Side-chain substitutions in a nanobody modelled against a Gimesia Nif11 domain-containing protein

The surface that this nanobody covered on its target, a Nif11 domain-containing protein from Gimesia, comprised a helical face and a neighbouring patch of strands and loops. Every structure described here, and every gain, loss or absence of change, was computed rather than measured.

Target sequence: MNAPDTVRVLALLLHNQSLRDQLRTNPAAFIAAQELSDEAAQVIASLDCDQLDRQAEALLSKRRFQVAQIIPQTWHSLGPAASQQFQNYVEQTTWPESHQKHERDALRFCDYLQRQHIPGYRKSEHNWLKFRLRKCWFRIHWVTDLVIDQRRFCGIQVFGRNPSGAPVKRAFCLRRAPETE

Starting nanobody: EVQLVESGGGLVQPGGSLTLSCAASGFTLSDKIVAWYRQAPGKKRELVAGIEDSDGTEYMDSVKGRFTISRDNAKNSVYLQMNSLRAEDTAVYYCATKIYIYSGGGSYDEDTDLWGQGTLVTVSS

Predicted complex (target, then binder):
Amino acid sequence: MNAPDTVRVLALLLHNQSLRDQLRTNPAAFIAAQELSDEAAQVIASLDCDQLDRQAEALLSKRRFQVAQIIPQTWHSLGPAASQQFQNYVEQTTWPESHQKHERDALRFCDYLQRQHIPGYRKSEHNWLKFRLRKCWFRIHWVTDLVIDQRRFCGIQVFGRNPSGAPVKRAFCLRRAPETE
Amino acid sequence: EVQLVESGGGLVQPGGSLTLSCAASGFTLSDKIVAWYRQAPGKKRELVAGIEDSDGTEYMDSVKGRFTISRDNAKNSVYLQMNSLRAEDTAVYYCATKIYIYSGGGSYDEDTDLWGQGTLVTVSS
């Protein structure tokens, strides 16, 4: 049995609805394109596509909730579009492999939202993720999207590290944000 | 003072039902992601259910189909309806969210995890 190839193709299928749809629609063509051994091809051909969809949806749902907890203001600002935007992002990227994988996932999602110019992206949360996950000692950012108790403010974010190296942050709300911003 | 207060715990027979309530005071829950956690004696705290501000929901596998999380923004509360309770559901249940806490001098402490005090659920014959 060629378990590494089977595991690789299964991981692709779990992360990509388009590939699951191709497997469902034309299994022979999908399997041929993967250049699998006969043993791995038989395993992939035997998959229950409905069960595979359920497993993929459960994994995506758990992944999505973890990211939402890390960037809750972005999630709120995206509103009903948040889940679809996250699914689009997931289909264009691979799962982060390393330590802090949920924070890196959130950062990559913020990067995606910024690149795609999606309304509702919150620069203040993106700034903090960048500081936490990169080797920065100190940062100050002017932002117009600070939200405290459902009110928007313009102000500054100040990021630093305490003597142990752990990141710390403060926000200073200087004035109410204009409605158009 | 900001706080979360859980209520609705108690003693119930296997197969019974309970509704847990998580009420916020001092801040608004409507734009928050809220999660219920539980901790049984000698075990690690585990996520039970979560609700997004857009009402998207998440459940741990063992409670899916039995538990329902919901939000009532008019009451500034989140609920956990627990049906078909089993002995293994016995635990202290907590709700949690992230908030900003005023830290003086015009500054706010962002991303503080706020937890309730917990409410005990006991499922026993």

Residues are numbered sequentially along each chain, not by an antibody convention. On the helical face, the nanobody's CDR1, CDR2 and framework surrounded target Phe65 and reached target Lys62, Gln69, Trp75 and His76. CDR3 lay against the target's strands, at Ile148 and from Lys169 to Cys173. Each variant was compared with the parent sequence, meaning the best design up to that point.

Changing Ser107 to Gly in CDR3 left the modelled interface about as good as before. The serine had rested against target Phe172, whereas glycine only grazed that strand, suggesting that the side-chain contact contributed little. The starting design remained the parent sequence.

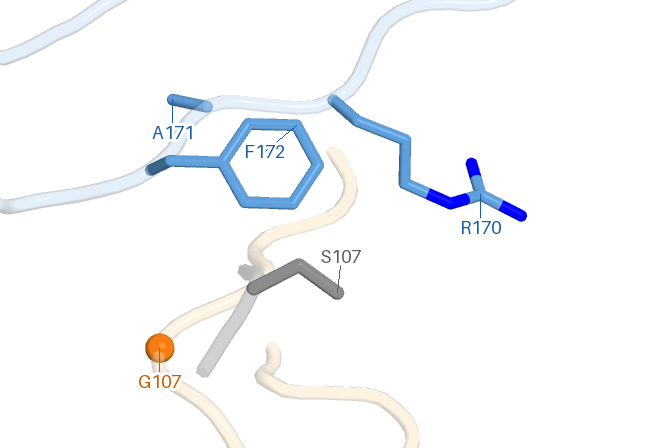
Ser107 to Gly beside target Arg170, Ala171 and Phe172, with the old side chain in gray, the new one in orange and target residues in blue. Throughout, dashed lines are the polar contacts of just the one model drawn; only those that persist from model to model count as bonds in the text.

A variant combining Asp53 to Ser in CDR2 with Ser103 to Thr in CDR3 was predicted to boost binding and became the parent sequence. Ser53 stayed against target His76, although without the aspartate's hydrogen bond in this model. Thr103, larger by a methyl group, settled against target Arg170, which the serine had scarcely reached. Because the substitutions came together, the gain could not be assigned to either.

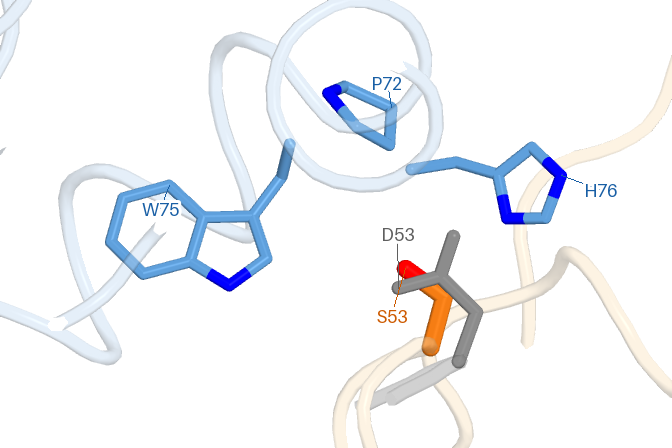
Asp53 to Ser beside target Pro72, Trp75 and His76.

Tyr100 to Trp in CDR3 made little difference to predicted binding, and the parent sequence stood. Tyrosine had hydrogen-bonded to target Gln73 and touched Val147 and Ile148. Tryptophan lost the bond and lay against target Leu146, Ile148 and Ala171. Nearby, binder Asp111 gained a salt bridge to target Lys169 but approached the like charge of target Glu125, so gains and losses may have cancelled.

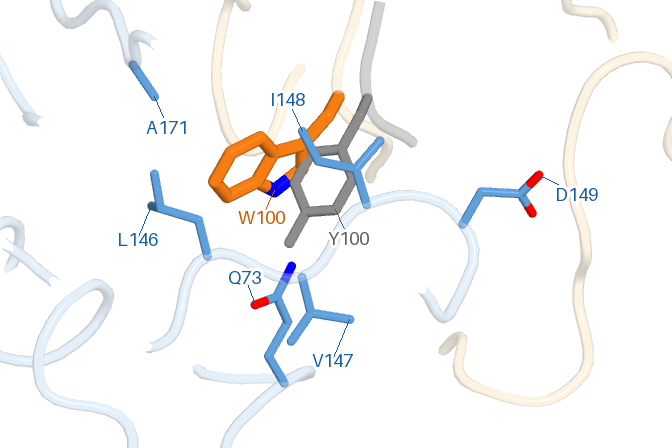
Tyr100 to Trp among target Gln73, Leu146, Val147, Ile148, Asp149 and Ala171.

With Tyr100 to Leu, the modelled interface deteriorated, and the variant was set aside. Leucine still met target Ile148 but no longer reached Gln73 or Val147. Tryptophan had given up the same hydrogen bond without penalty, which suggested that leucine lacked the broad aromatic surface needed to make up for it.

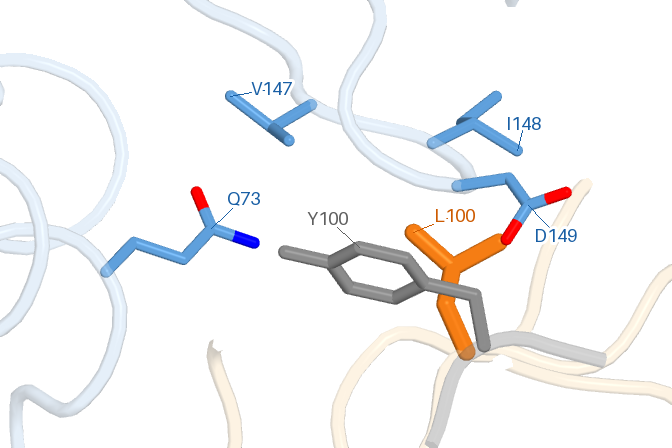
Tyr100 to Leu near target Gln73, Val147, Ile148 and Asp149.

The substitution Ser53 to Ile was predicted to diminish binding and was not retained. Isoleucine kept the contact with target His76 and added one with Pro72. However, binder Asp31 lost touch with that histidine, and binder Lys64 came close to the similarly charged target Lys62. The branched side chain may have gained local contact at the expense of the surrounding fit.

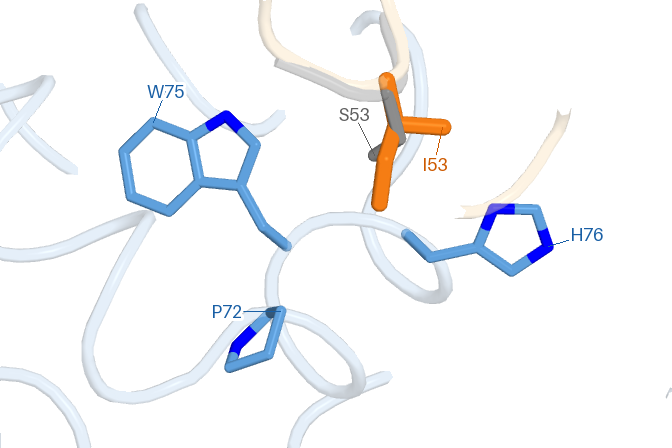
Ser53 to Ile beside target Pro72, Trp75 and His76.

Tyr108 to Phe in CDR3 was neutral in the model and was not carried forward. Both rings lay against target Ile148 and Cys173, and both residues made a main-chain hydrogen bond with the backbone of target Ala171. None of these interactions appeared to need the tyrosine hydroxyl.

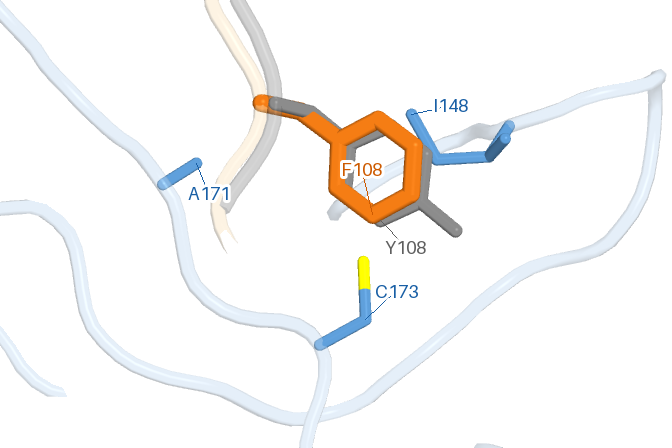
Tyr108 to Phe with target Ile148, Ala171 and Cys173.

When Ala35 to Val in CDR1 was paired with Gly50 to Val in CDR2, the modelled interface deteriorated sharply, and both were discarded. The alanine had been in marginal contact with target Gln69, and the glycine with target Phe65. The variant could not be placed reliably on the target, so its contacts were unknown. Crowding by the larger side chains was a plausible cause, but neither was tested alone.

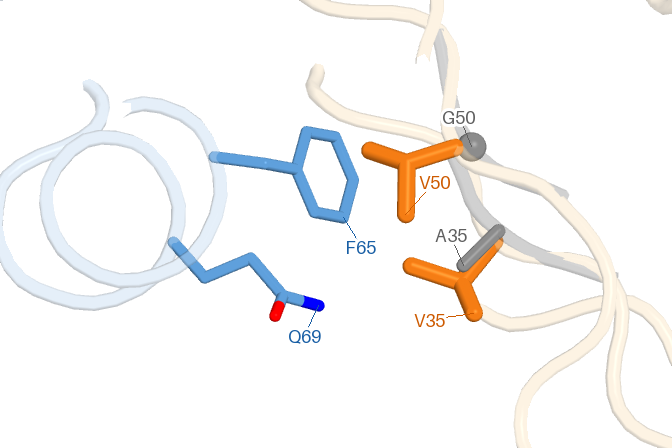
Ala35 to Val and Gly50 to Val, superimposed on the earlier design's pose, near target Phe65 and Gln69.

Ser53 to Phe left predicted binding essentially unchanged, so serine stayed. The ring extended the contact from target His76 to Pro72 and Trp75, and binder Asp111 formed a salt bridge with target Lys169. Size alone therefore did not explain the isoleucine result. A flat ring may have fitted more easily among these cyclic side chains, although the extra contact brought no net advantage.

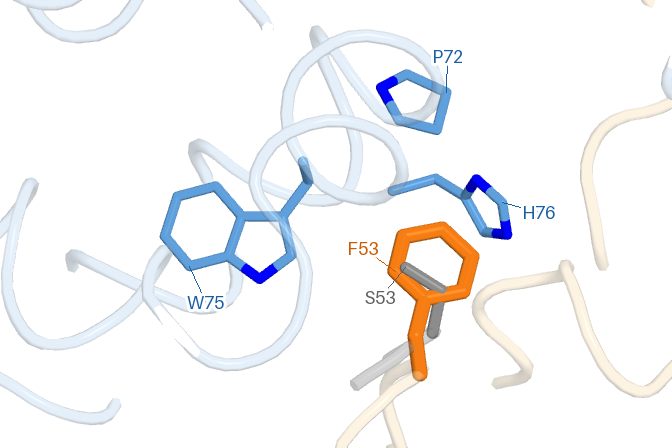
Ser53 to Phe beside target Pro72, Trp75 and His76.

Shortening Glu58 to Asp in CDR2 had no clear effect on the modelled interface, and the parent sequence was kept. Aspartate preserved the hydrogen bond to target Ser61 and the packing against Ser61, Lys62 and Phe65, but lost the salt bridge to the lysine. A new hydrogen bond from the backbone of binder Tyr59 to that same lysine may have compensated.

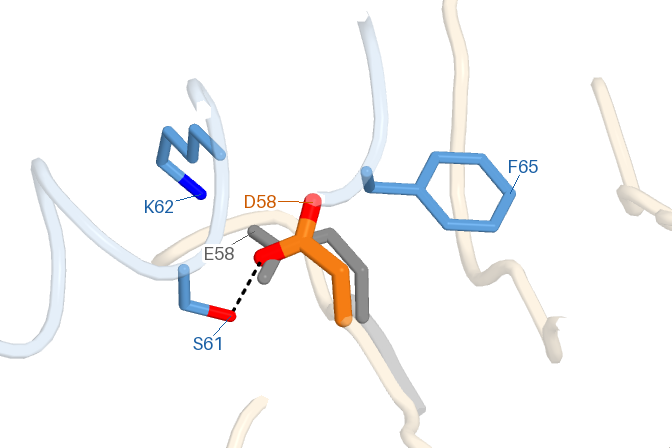
Glu58 to Asp with target Ser61, Lys62 and Phe65.

Ile33 to Tyr in CDR1, together with Ser53 to Ile, was predicted to diminish binding greatly, and the pair was dropped. Ile33 had nestled among target Phe65, Ala68, Gln69 and Pro72, with binder Ser53 against target His76. No dependable arrangement emerged for the variant. Since Ile53 alone had carried a smaller penalty, the tyrosine probably added to the damage, perhaps by being too long for this closely fitted site.

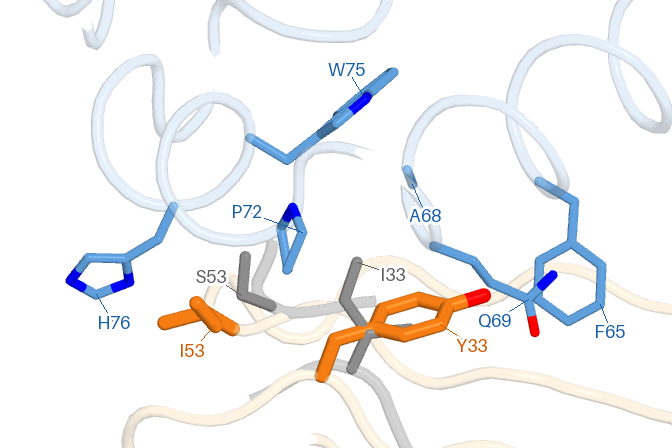
Ile33 to Tyr and Ser53 to Ile along target Phe65, Ala68, Gln69, Pro72, Trp75 and His76.

After Thr28 to Ala in CDR1, predicted binding held steady, and the substitution was not adopted. Threonine had leaned on Gln150 in a target loop, while alanine fell almost out of reach. This contact appeared dispensable.

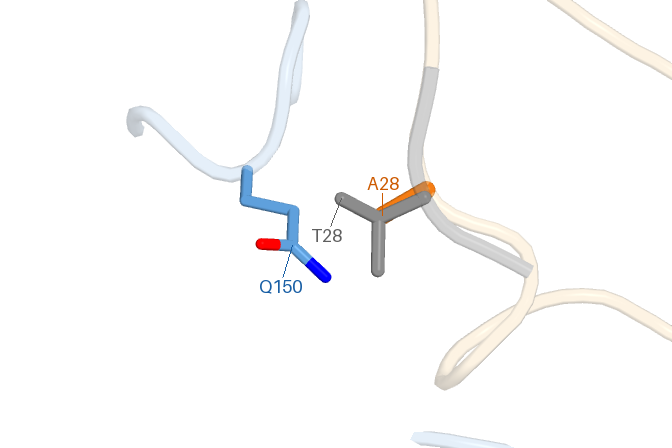
Thr28 to Ala beside target Gln150.

With Glu110 to Asp in CDR3, the modelled interface improved, giving a new parent sequence. Both acids formed a salt bridge with target Lys169, but aspartate exchanged a contact with target Ala171 for a hydrogen bond to target Gln73. The shorter side chain seemed to hold its carboxylate where it could engage a strand and a helix at once.

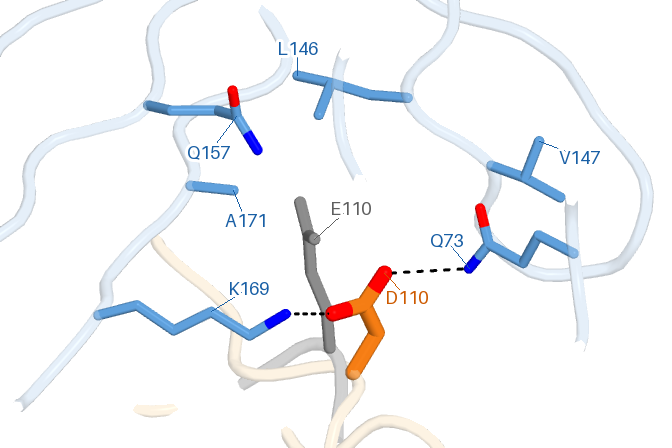
Glu110 to Asp among target Gln73, Leu146, Val147, Gln157, Lys169 and Ala171.

Tyr100 to Trp, now made alongside Asp110, was predicted to boost binding and entered the parent sequence. In this background, tyrosine had lain against target Ile148 and Asp149 and hydrogen-bonded to the latter. Tryptophan kept the packing without the bond, while binder Asp31 gained a hydrogen bond to target Gln150 and binder Asp111 met target Trp128. The substitution had earlier been neutral. One possible reason for the difference was that Asp110 had taken over the bond to target Gln73, making the tyrosine less costly to replace.

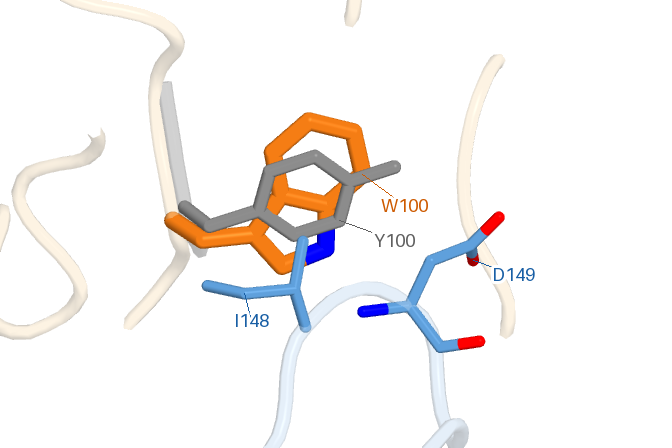
Tyr100 to Trp beside target Ile148 and Asp149.

Ser53 to Leu caused the modelled interface to deteriorate and was rejected. In the current parent sequence, serine hydrogen-bonded to target His76, whereas leucine could only rest against it. CDR1 also loosened: binder Thr28 and Ser30 lost their hold on target Gln150, and binder Asp31 parted from target His76. As with isoleucine, a branched aliphatic group here seemed to disturb the adjacent loop.

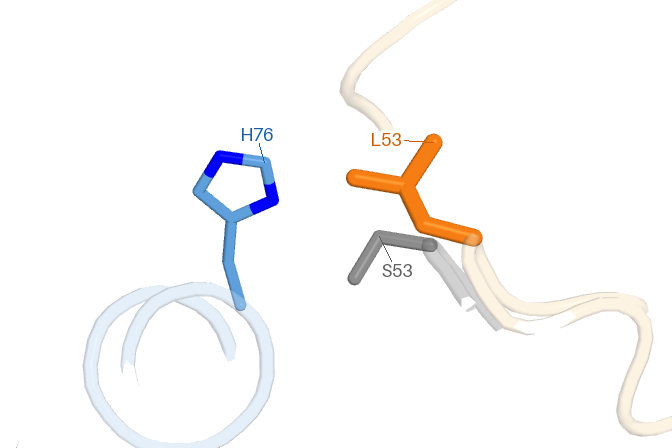
Ser53 to Leu beside target His76.

Replacing Ser54 with Ala in CDR2 produced no appreciable change in predicted binding, and serine was retained. Either residue merely brushed the target loop at Gly79 and Pro80, so there was apparently little to lose with the hydroxyl.

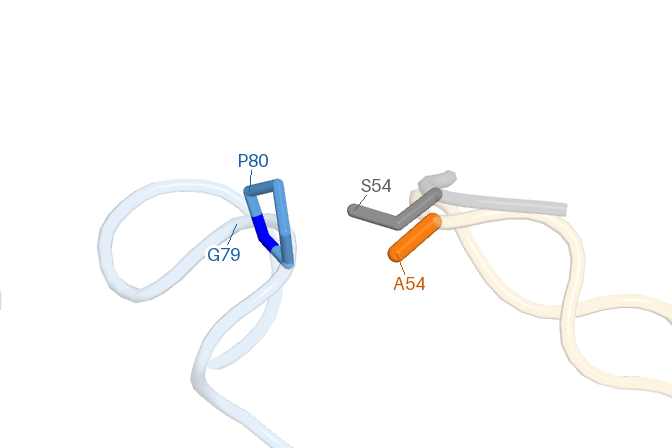
Ser54 to Ala near target Gly79 and Pro80.

The combination of Asp31 to His in CDR1 and Ser107 to Leu in CDR3 was predicted to diminish binding and was not kept. Histidine still touched target His76 but lost the aspartate's packing and hydrogen bond with target Gln150. The hydrogen bond from binder Ser53 also shifted from the side chain of target His76 to its backbone. Leucine met target Arg170 and Phe172, as serine had. The contacts pointed towards position 31, although no variant separated the two effects.

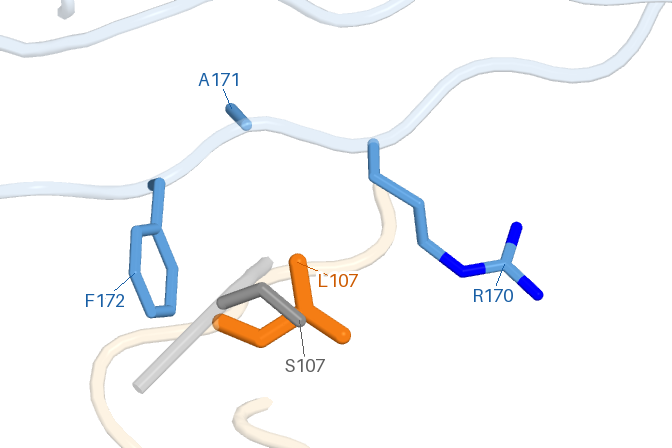
Ser107 to Leu beside target Arg170, Ala171 and Phe172.

The best design overall carried Asp53 to Ser, Tyr100 to Trp, Ser103 to Thr and Glu110 to Asp. Its interface was modelled with confidence and was greatly improved over that of the starting nanobody.

Final nanobody: EVQLVESGGGLVQPGGSLTLSCAASGFTLSDKIVAWYRQAPGKKRELVAGIESSDGTEYMDSVKGRFTISRDNAKNSVYLQMNSLRAEDTAVYYCATKIWIYTGGGSYDDDTDLWGQGTLVTVSS

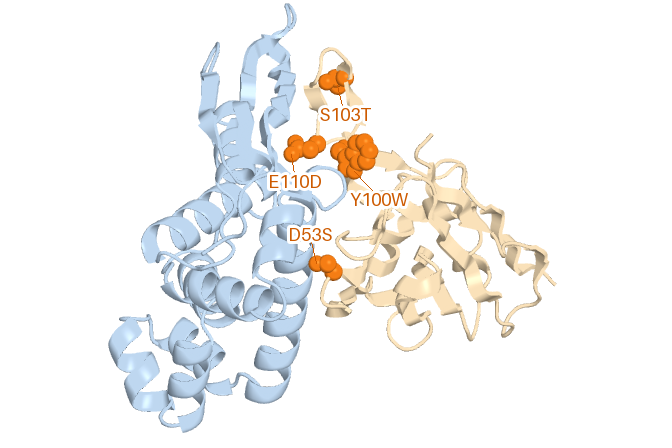
The whole final complex, with the target in pale blue, the nanobody in pale orange and the side chains that differ from the start as orange spheres.

On the helical face, the predictions favored a compact nonpolar surface around target Phe65, supplied by binder Ile33, Ala35 and Leu47, with Gly50 close by. Polar contacts bordered it: binder Tyr37 met target Gln69, either acid at binder position 58 met target Ser61, and binder Asp61 paired with target Lys62. A small polar serine at binder position 53 suited target His76, though phenylalanine was tolerated, and binder Ser30 and Asp31 provided hydrogen bonds to target Gln150.

Along the strands, the predictions favored an aromatic residue at binder position 100 against target Ile148, preferably tryptophan once binder Asp110 linked target Gln73 and Lys169. Tyrosine or phenylalanine served at binder position 108, whose backbone paired with target Ala171, and binder Thr103 lay against target Arg170. Trimming binder positions 28, 54 or 107 mattered little. The changes to avoid, by these predictions, were leucine at 100, leucine or isoleucine at 53 (especially isoleucine together with tyrosine at 33), paired valines at 35 and 50, and histidine at 31 combined with leucine at 107.